The target is a CopC domain-containing protein.

Target sequence: MHKSYFHGSATNAFLRLSTIAGVLGLSSIGQAWAHARPETQSPVAGAVVSAPHEVRITYNEALEPAFSSLVVSNAQGKQVNGAKAEVDATTHKTMRVALPILPSGEYQVKWVAVADDGHRTQGSYKFTVK

Starting binder sequence: QLFGFLSPKSQRHAEEVLSVIRSNPKSPRTIKLAAILIRIIVDADRSGEGVDEENREALRKHKEAVRALQ

Computed backbone of the complex, before any changes:
């Protein structure tokens, strides 16, 4: 009976919609408590550092790499990380991006974290290179 | 309409995501990313901000990520 739903595009769309609706419903029940938030940062917000080689953020939740990002910009708003940030393959909780040699000045980190349940959070902070 | 509770613009974006799933493969990862993207669209619509100019580039990038898994 219900296997007939697998024959056509409409049937497949219905199953996919039910799955998506289920994720939305379950996520709504727990979303207020399951936000991905930074636990540690290197450099920390407001730090004055010399010759940083990377920006690293560890979150309380595992991240979906396809929708998560970490960008570093200089005071003029220009992105200075050449390669995209990576999410660690082991825990999926740490995002890091390599930095080139940076001139002295102020830099801004902008991050987007999407948890495995689909909840999206974002933030920004600054650090200074001396 | 499945997404009749959304603004017309957000409804169109959600339907575009479903068309990717409808047209082809059923990998669990493609379904997961599509579900996440639809949730992002719904949350943006419910916040009253919708898919504005700041979010359009992010939305386009995420749609491409879902499509690339096909």
């Amino acid at each position: 009976m219900h296997k007939s739903y697998f024959h056509g595009s409409a049937t497949n769309a219905f199953l996919r919609l039910s799955t998506i609706a289920g994720v939305l419903g379950l996520s709504s029940i727990g979303q207020a408590w399951a936000h991905a938030r930074p636990e540690t940062q290197s450099p920390v917000a407001g730090a004055v550092v010399s010759a940083p080689h990377e920006v690293r953020i560890t979150y309380n939740e595992a991240l979906e790499p396809a929708f998560s990002s970490l960008v570093v910009s200089n005071a003029q708003g220009k992105q200075v990380n050449g390669a995209k940030a990576e999410v660690d393959a082991t825990t999926h909780k740490t995002m890091r991006v390599a930095l080139p040699i940076l001139p002295s000045g102020e830099y801004q980190v902008k991050w987007v974290a999407v948890a495995d349940d689909g909840h999206r959070t974002q933030g920004s902070y600054k650090f200074t290179v001396k | 309409q499945l997404f009749g509770f959304l603004s017309p613009k957000s409804q169109r974006h959600a339907e575009e995501v479903l068309s990717v799933i409808r047209s082809n493969p059923k990998s669990p990862r493609t379904i997961k990313l599509a579900a996440i993207l639809i949730r992002i669209i719904v949350d943006a619509d419910r916040s009253g901000e919708g898919v504005d100019e700041e979010n359009r580039e992010a939305l386009r990038k995420h749609k491409e990520a879902v499509r690339a898994l096909q």

All structures and outcomes here are computed predictions, and none has been checked by experiment.

## Variant 1

Q: What do L2F in the binder's opening loop, R22M in helix 1 and I40Q in helix 2 do together?

A: The variant is predicted to bind worse than the starting design, which remains the running best. Of these binder residues, only Ile40 has a steady partner beforehand, target Phe67, and afterwards the binder cannot be placed reliably. Polar glutamine probably suits that aromatic ring less well, though the other replacements may contribute.

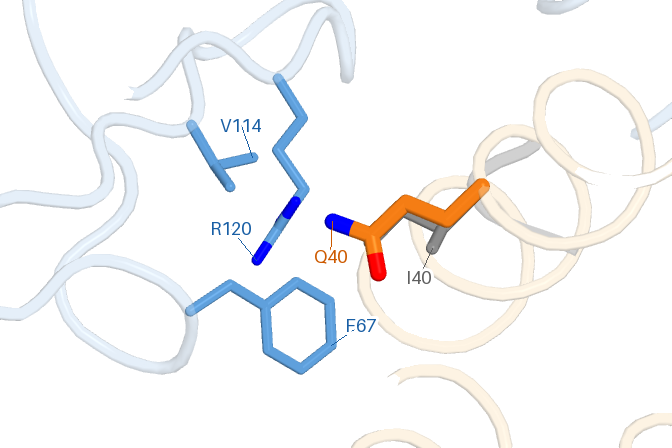
I40Q is overlaid on the earlier pose, with the old side chain gray, the new one orange, and target Phe67, Val114 and Arg120 blue. Each close-up shows one of several predicted models, with close polar atoms joined by dashes; the text follows the consensus of the predictions, so the two can differ.

## Variant 2

Q: How does the loop replacement K26A fare alongside A35Y and I36K in helix 2?

A: Predicted binding is far weaker. In the running best, binder Ile36 lies against target Glu64, Phe67 and Gly118, binder Ala35 meets target Ile20, and binder Lys26 has no lasting partner. The variant's position is uncertain. Burying a charge at 36 or crowding the interface with tyrosine at 35 could each be responsible.

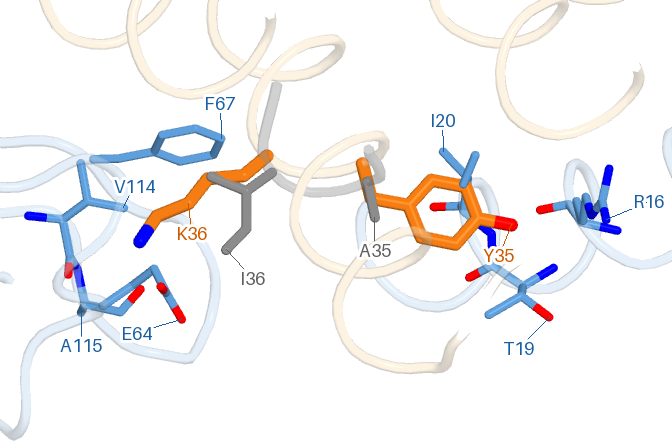
I36K and A35Y are overlaid on the earlier pose near target Ile20, Glu64 and Phe67.

## Variant 3

Q: What if L2F is combined with L33E and I36V in helix 2?

A: This combination is predicted to bind far worse, with no dependable placement. Binder Leu33 and Ile36 both rest against target Glu64 and Phe67 in the running best, while binder Leu2 makes no steady contact. Glutamate at 33 may repel target Glu64, and the shorter valine may cover less of the ring, but their effects cannot be separated.

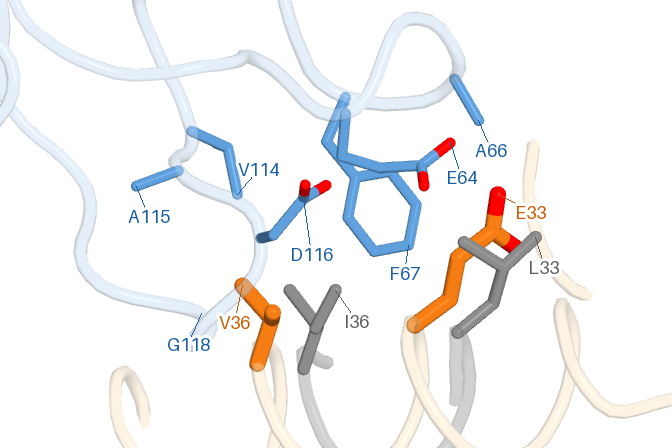
I36V and L33E appear on the earlier pose with target Glu64, Ala66, Phe67 and Gly118.

## Variant 4

Q: What does F3W do in the opening loop?

A: It weakens predicted binding. Binder Phe3 has no consistent contact with the target, and with the larger tryptophan the model no longer settles on a binding position. The contacts do not explain this loss.

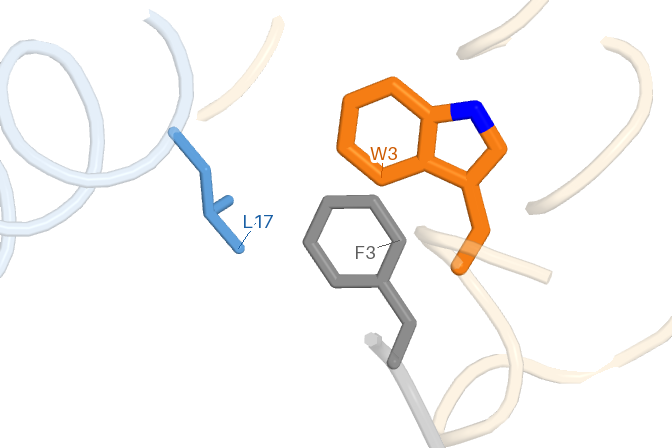
F3W is shown with target Leu17.

## Variant 5

Q: What follows from L18F in helix 1, I36L in helix 2 and V66A in helix 3?

A: Predicted binding is much weaker, and the complex becomes uncertain. Binder Leu18 has no steady target partner and binder Val66 only grazes target Phe67, whereas binder Ile36 sits against that ring. Leucine branches differently from isoleucine and may fit there less well. The other replacements could also disturb the packing between the binder's helices.

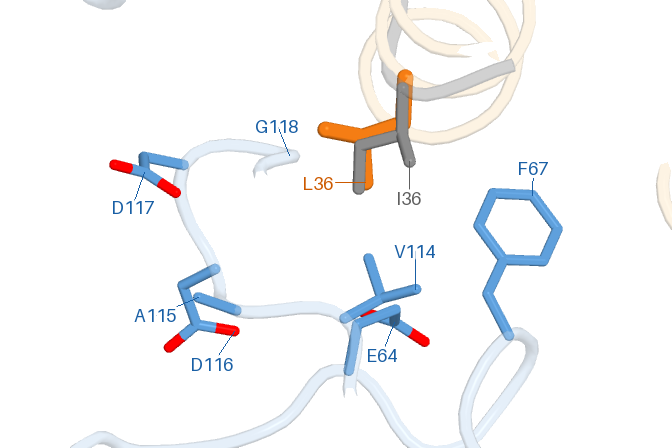
I36L is laid onto the earlier pose beside target Glu64, Phe67 and Gly118.

## Variant 6

Q: How does the binder respond to R39N in helix 2?

A: It is predicted to bind worse. Binder Arg39 lies along a target loop, touching its Gly118 and hydrogen bonding to its His119 and to the backbone of its Asp117. Asparagine can also form hydrogen bonds but is probably too short to reach these partners. Its own contacts cannot be assigned reliably.

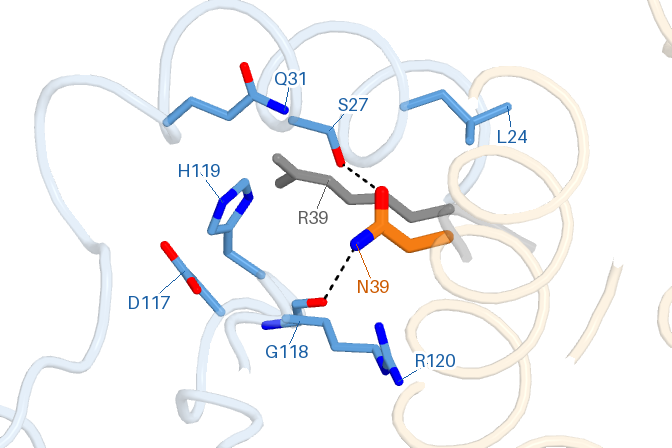
R39N is shown with target residues including Asp117, Gly118 and His119.

## Variant 7

Q: What is the effect of L33F in helix 2?

A: Predicted binding is far weaker, so the starting design is still the running best. Binder Leu33 fits against target Glu64, Ala66 and Phe67, while the variant finds no clear position. Both side chains are hydrophobic, which suggests that the problem is the bulk or rigid shape of the ring.

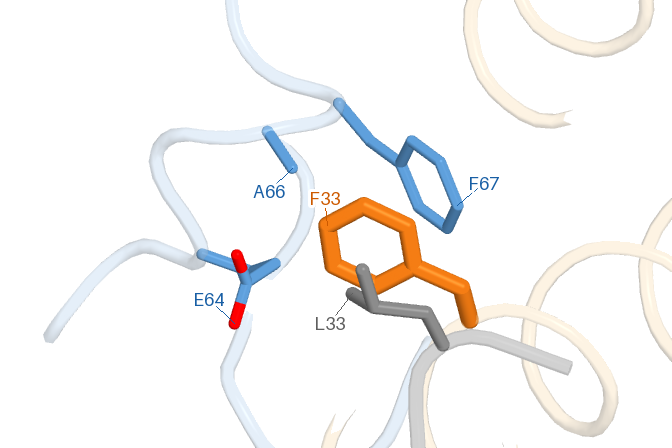
L33F is overlaid on the earlier pose next to target Glu64, Ala66 and Phe67.

## Variant 8

Q: What happens with R22L in helix 1?

A: The variant is predicted to bind better and becomes the running best. Binder Arg22 has no steady partner, but leucine there touches target Asp117, and the binder shifts. Binder Glu54 gains a salt bridge with target Arg120, and binder Lys61 a hydrogen bond to the backbone of target Phe67. In exchange, binder Lys32 loses its salt bridges to target Glu64 and Asp116, and binder Leu33 draws away from target Glu64. The benefit may owe as much to this engagement of helix 3 as to the leucine's own contact.

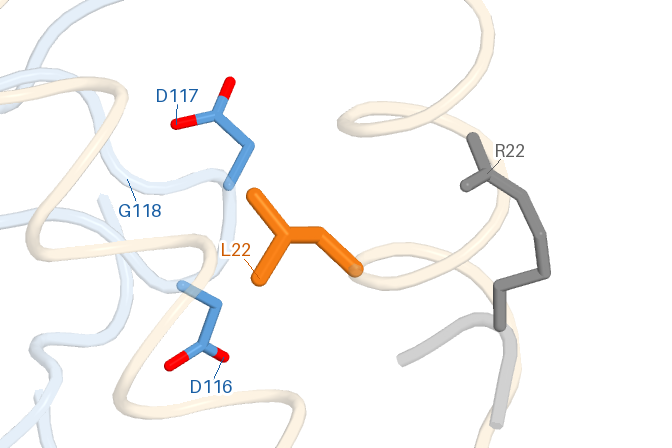
R22L is shown near target Asp116, Asp117 and Gly118, with the old binder laid onto the new pose.

## Variant 9

Q: With R22L carried forward, what does L37D do in helix 2?

A: It makes predicted binding far weaker. Binder Leu37 leans on target Phe67, and with aspartate there the binder has no trustworthy placement. A likely reason is that the carboxylate would have to shed water beside a nonpolar ring that offers no compensating bond.

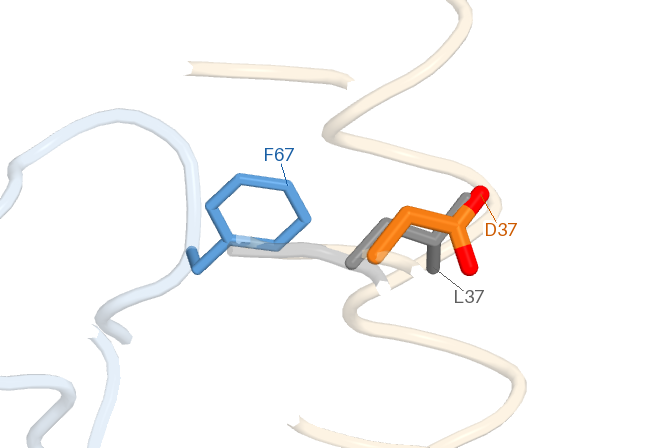
L37D is laid onto the earlier pose beside target Phe67.

## Variant 10

Q: How does K61N in helix 3 compare with the running best?

A: It is predicted to bind far worse. Binder Lys61 runs along target Phe67 and hydrogen bonds both to that residue's backbone and to target Ser69. The variant cannot be positioned with confidence. Lysine offers a long carbon chain tipped with a donor group, and asparagine probably lacks the reach to do the same job.

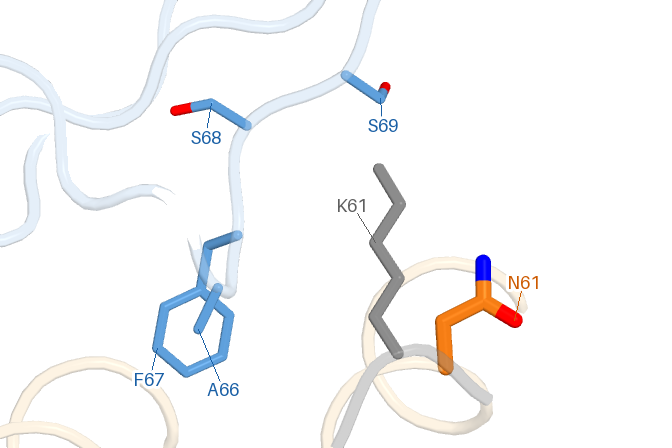
K61N is shown with target Ala66, Phe67, Ser68 and Ser69.

## Variant 11

Q: What comes of V20F in helix 1?

A: Predicted binding is about the same, and the replacement is not kept. Neither valine nor phenylalanine at binder position 20 makes lasting contact with the target, which may be why the added bulk matters little.

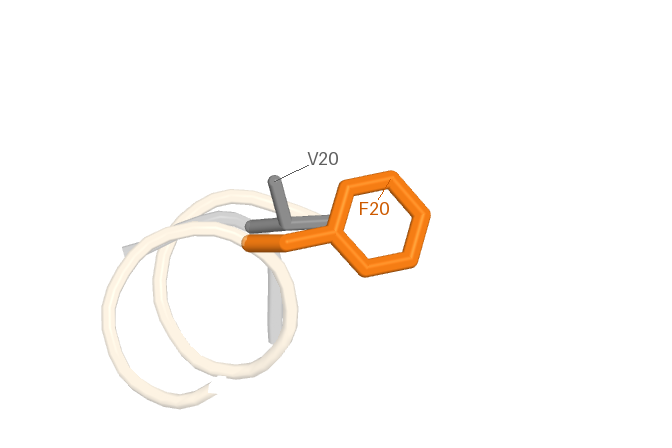
V20F is shown with no target residue close enough to draw.

## Variant 12

Q: What do L22R in helix 1, K26I in the following loop and K61N in helix 3 do together?

A: Predicted binding is weaker. The binder shifts toward the target's N-terminal stretch, where binder Arg22 meets target Ile20 and binder Ile26 meets target Thr19. Other new contacts form with target Val23 and Leu24. Meanwhile, binder Asn61 keeps none of the lysine's contacts, and packing is lost at target Val114, Gly118 and Arg120. The new contacts apparently do not make up for the old.

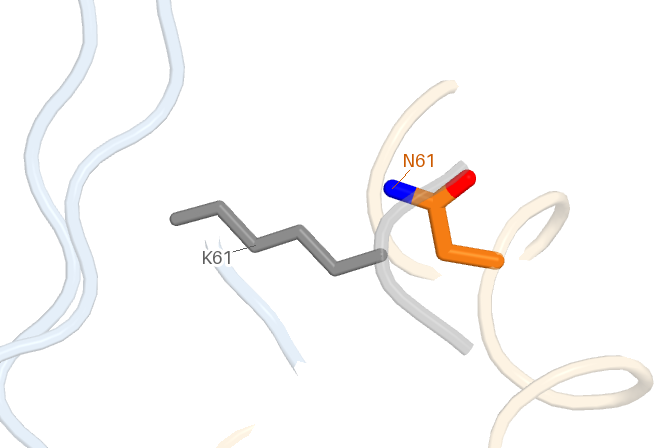
K61N is shown with the old binder laid onto the new pose and no target residue within drawing range.

## Variant 13

Q: How does R29P in helix 2 fare with K61R and E64K in helix 3?

A: The variant is predicted to bind far worse, and its placement is unresolved. It removes the side chains that form salt bridges from binder Arg29 to target Glu64 and from binder Glu64 to target Lys84. It also exchanges the lysine beside target Phe67 and Ser69 for a broader arginine, and proline may alter the start of helix 2. No single cause is isolated.

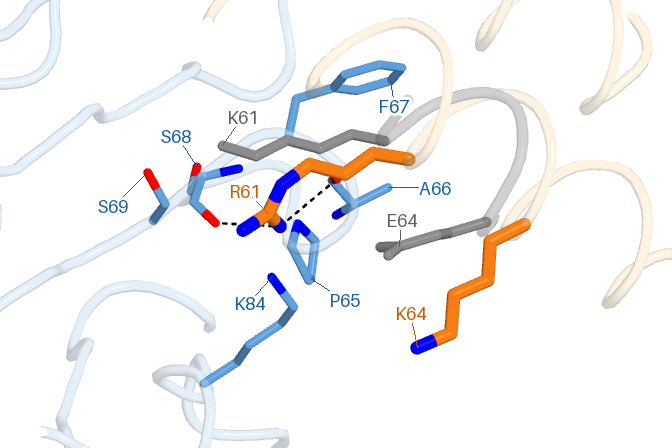
K61R and E64K are shown with target residues including Phe67, Ser69 and Lys84.

## Variant 14

Q: What is the effect of E54I in helix 3?

A: Predicted binding is far stronger, making this the running best. Binder Glu54 both touches target Arg120 and forms a salt bridge with it, whereas isoleucine keeps only the packing. Arginine has a nonpolar stem and a flat face, and covering these may be worth more than a charge pair that competes with water.

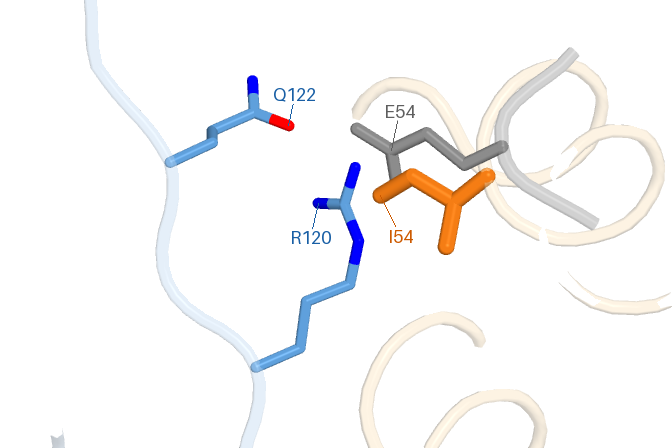
E54I is shown beside target Arg120 and Gln122.

## Variant 15

Q: With E54I carried forward, what follows from I21L and L22R in helix 1 plus L37A in helix 2?

A: The variant is predicted to bind better, and all three replacements enter the running best. Binder position 21 has no steady target contact before or after, and restoring binder Arg22 gives up the contact with target Asp117. Binder Ala37 still touches target Phe67. Elsewhere, binder Lys32 regains its salt bridges to target Glu64 and Asp116, and binder Arg39 its hydrogen bond to target His119. A smaller nonpolar residue at 37 may let helix 2 settle more favorably, but the gain belongs to the set.

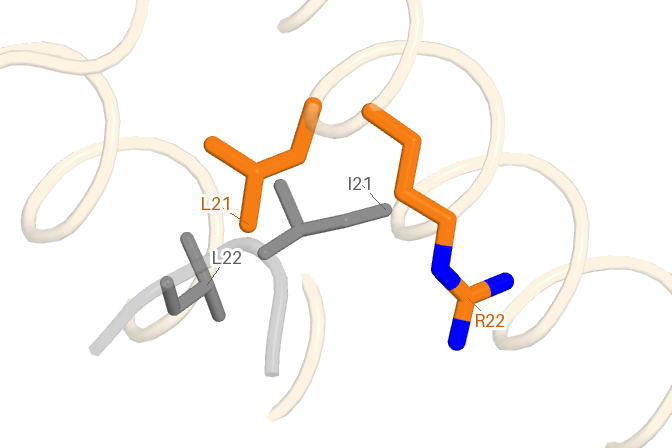
L22R and I21L are shown with the old binder laid onto the new pose and no target residue near enough to draw.

## Variant 16

Q: What does E64K in helix 3 do on its own?

A: Predicted binding is essentially unchanged, and the running best keeps its glutamate. The salt bridge from binder Glu64 to target Lys84 gives way to neighboring positive charges, and the binder shifts. That bridge therefore seems to add little, perhaps because flexible lysines can turn toward water.

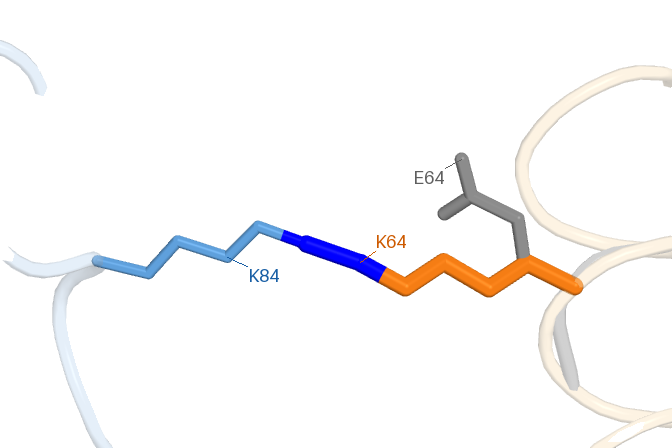
E64K is shown near target Lys84, with the old binder laid onto the new pose.

## Variant 17

Q: What if L33E in helix 2 joins A58E and K61R in helix 3?

A: The result is much weaker predicted binding, with no reliable arrangement of the complex. In the running best, binder Leu33 and Ala58 only brush target Phe67, and the leucine also skims target Glu64. Glutamates would bring negative charge to this nonpolar and acidic patch, while arginine may not reproduce the hydrogen bonds of binder Lys61. Any of these could contribute.

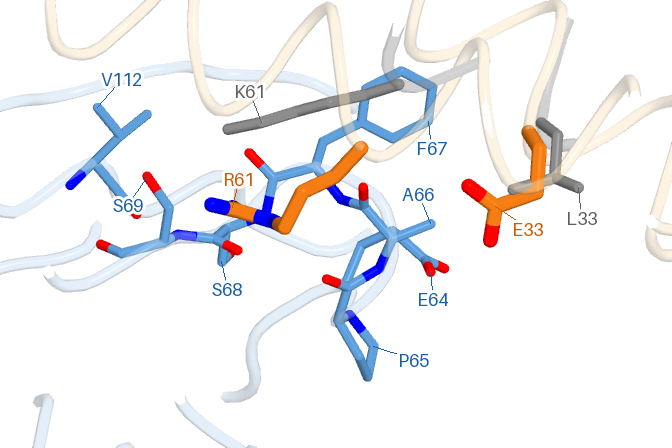
K61R and L33E are overlaid on the earlier pose near target Glu64, Ala66, Phe67 and Ser69.

## Variant 18

Q: How does the binder respond to R29K in helix 2 with R60L and K61M in helix 3?

A: It is predicted to bind far worse. Binder Lys29 does not hold the arginine's salt bridge to target Glu64, although binder Leu33 gains packing there. Binder position 60 has no steady partner either way. Binder Met61 lies against target Ala66 and Phe67 but cannot donate the lysine's hydrogen bonds. Packing seems a poor substitute for the lost polar contacts, though the shares of positions 29 and 61 are unknown.

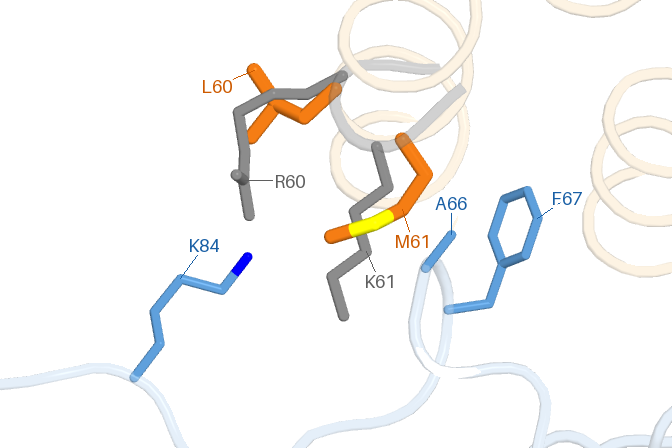
K61M and R60L are shown with target Ala66, Phe67 and Lys84, with the old binder laid onto the new pose.

## Variant 19

Q: What happens with I40A in helix 2?

A: Predicted binding is far weaker, and the running best stands. Binder Ile40 spans target Phe67, Val114 and Arg120, none of which alanine reaches steadily. The binder shifts, bringing its Leu33 onto target Phe67 but costing its Lys61 the hydrogen bond to target Ser69. The isoleucine's bulk appears to fill the center of the interface and hold neighboring contacts in place.

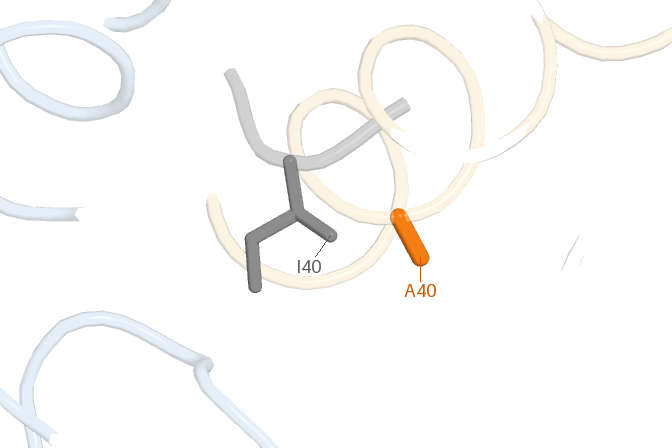
I40A is shown with the old binder laid onto the new pose and no target residue close enough to include.

## What the predictions favor

The overall best is variant 15, which is predicted to bind far better than the start. It differs by I21L, L37A and E54I, with position 22 back to arginine.

Final binder sequence: QLFGFLSPKSQRHAEEVLSVLRSNPKSPRTIKLAAIAIRIIVDADRSGEGVDEINREALRKHKEAVRALQ

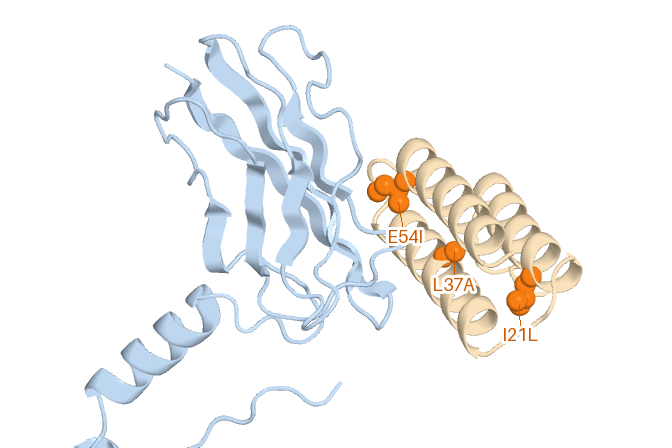
The final complex shows the target in pale blue and the binder in pale orange, with side chains that differ from the start as orange spheres.

The predictions favor a binder whose helices 2 and 3 surround target Phe67 and cover target Arg120. Binder Ile36, Ala37, Ile40 and His62 meet the ring. Position 40 calls for a substantial hydrophobic side chain, while 37 can be small if it stays nonpolar. Every variant that replaces binder Ile36 is predicted to bind far worse, though each carries other replacements too. Against target Arg120, isoleucine at binder position 54 is strongly preferred to glutamate, and binder Glu57 supplies a salt bridge in the final design.

Around this center, the predictions favor long, positively charged side chains. Binder Lys61 hydrogen bonds to target Ser69 and the Phe67 backbone, and binder Arg39 to target His119 and the Asp117 backbone. Binder Arg29 and Lys32 pair with target Glu64, the lysine also with target Asp116. The salt bridge to target Lys84 appears dispensable.

The predictions argue against aspartate at binder position 37, phenylalanine and probably glutamate at 33, and shortening the side chains at 39, 40 or 61.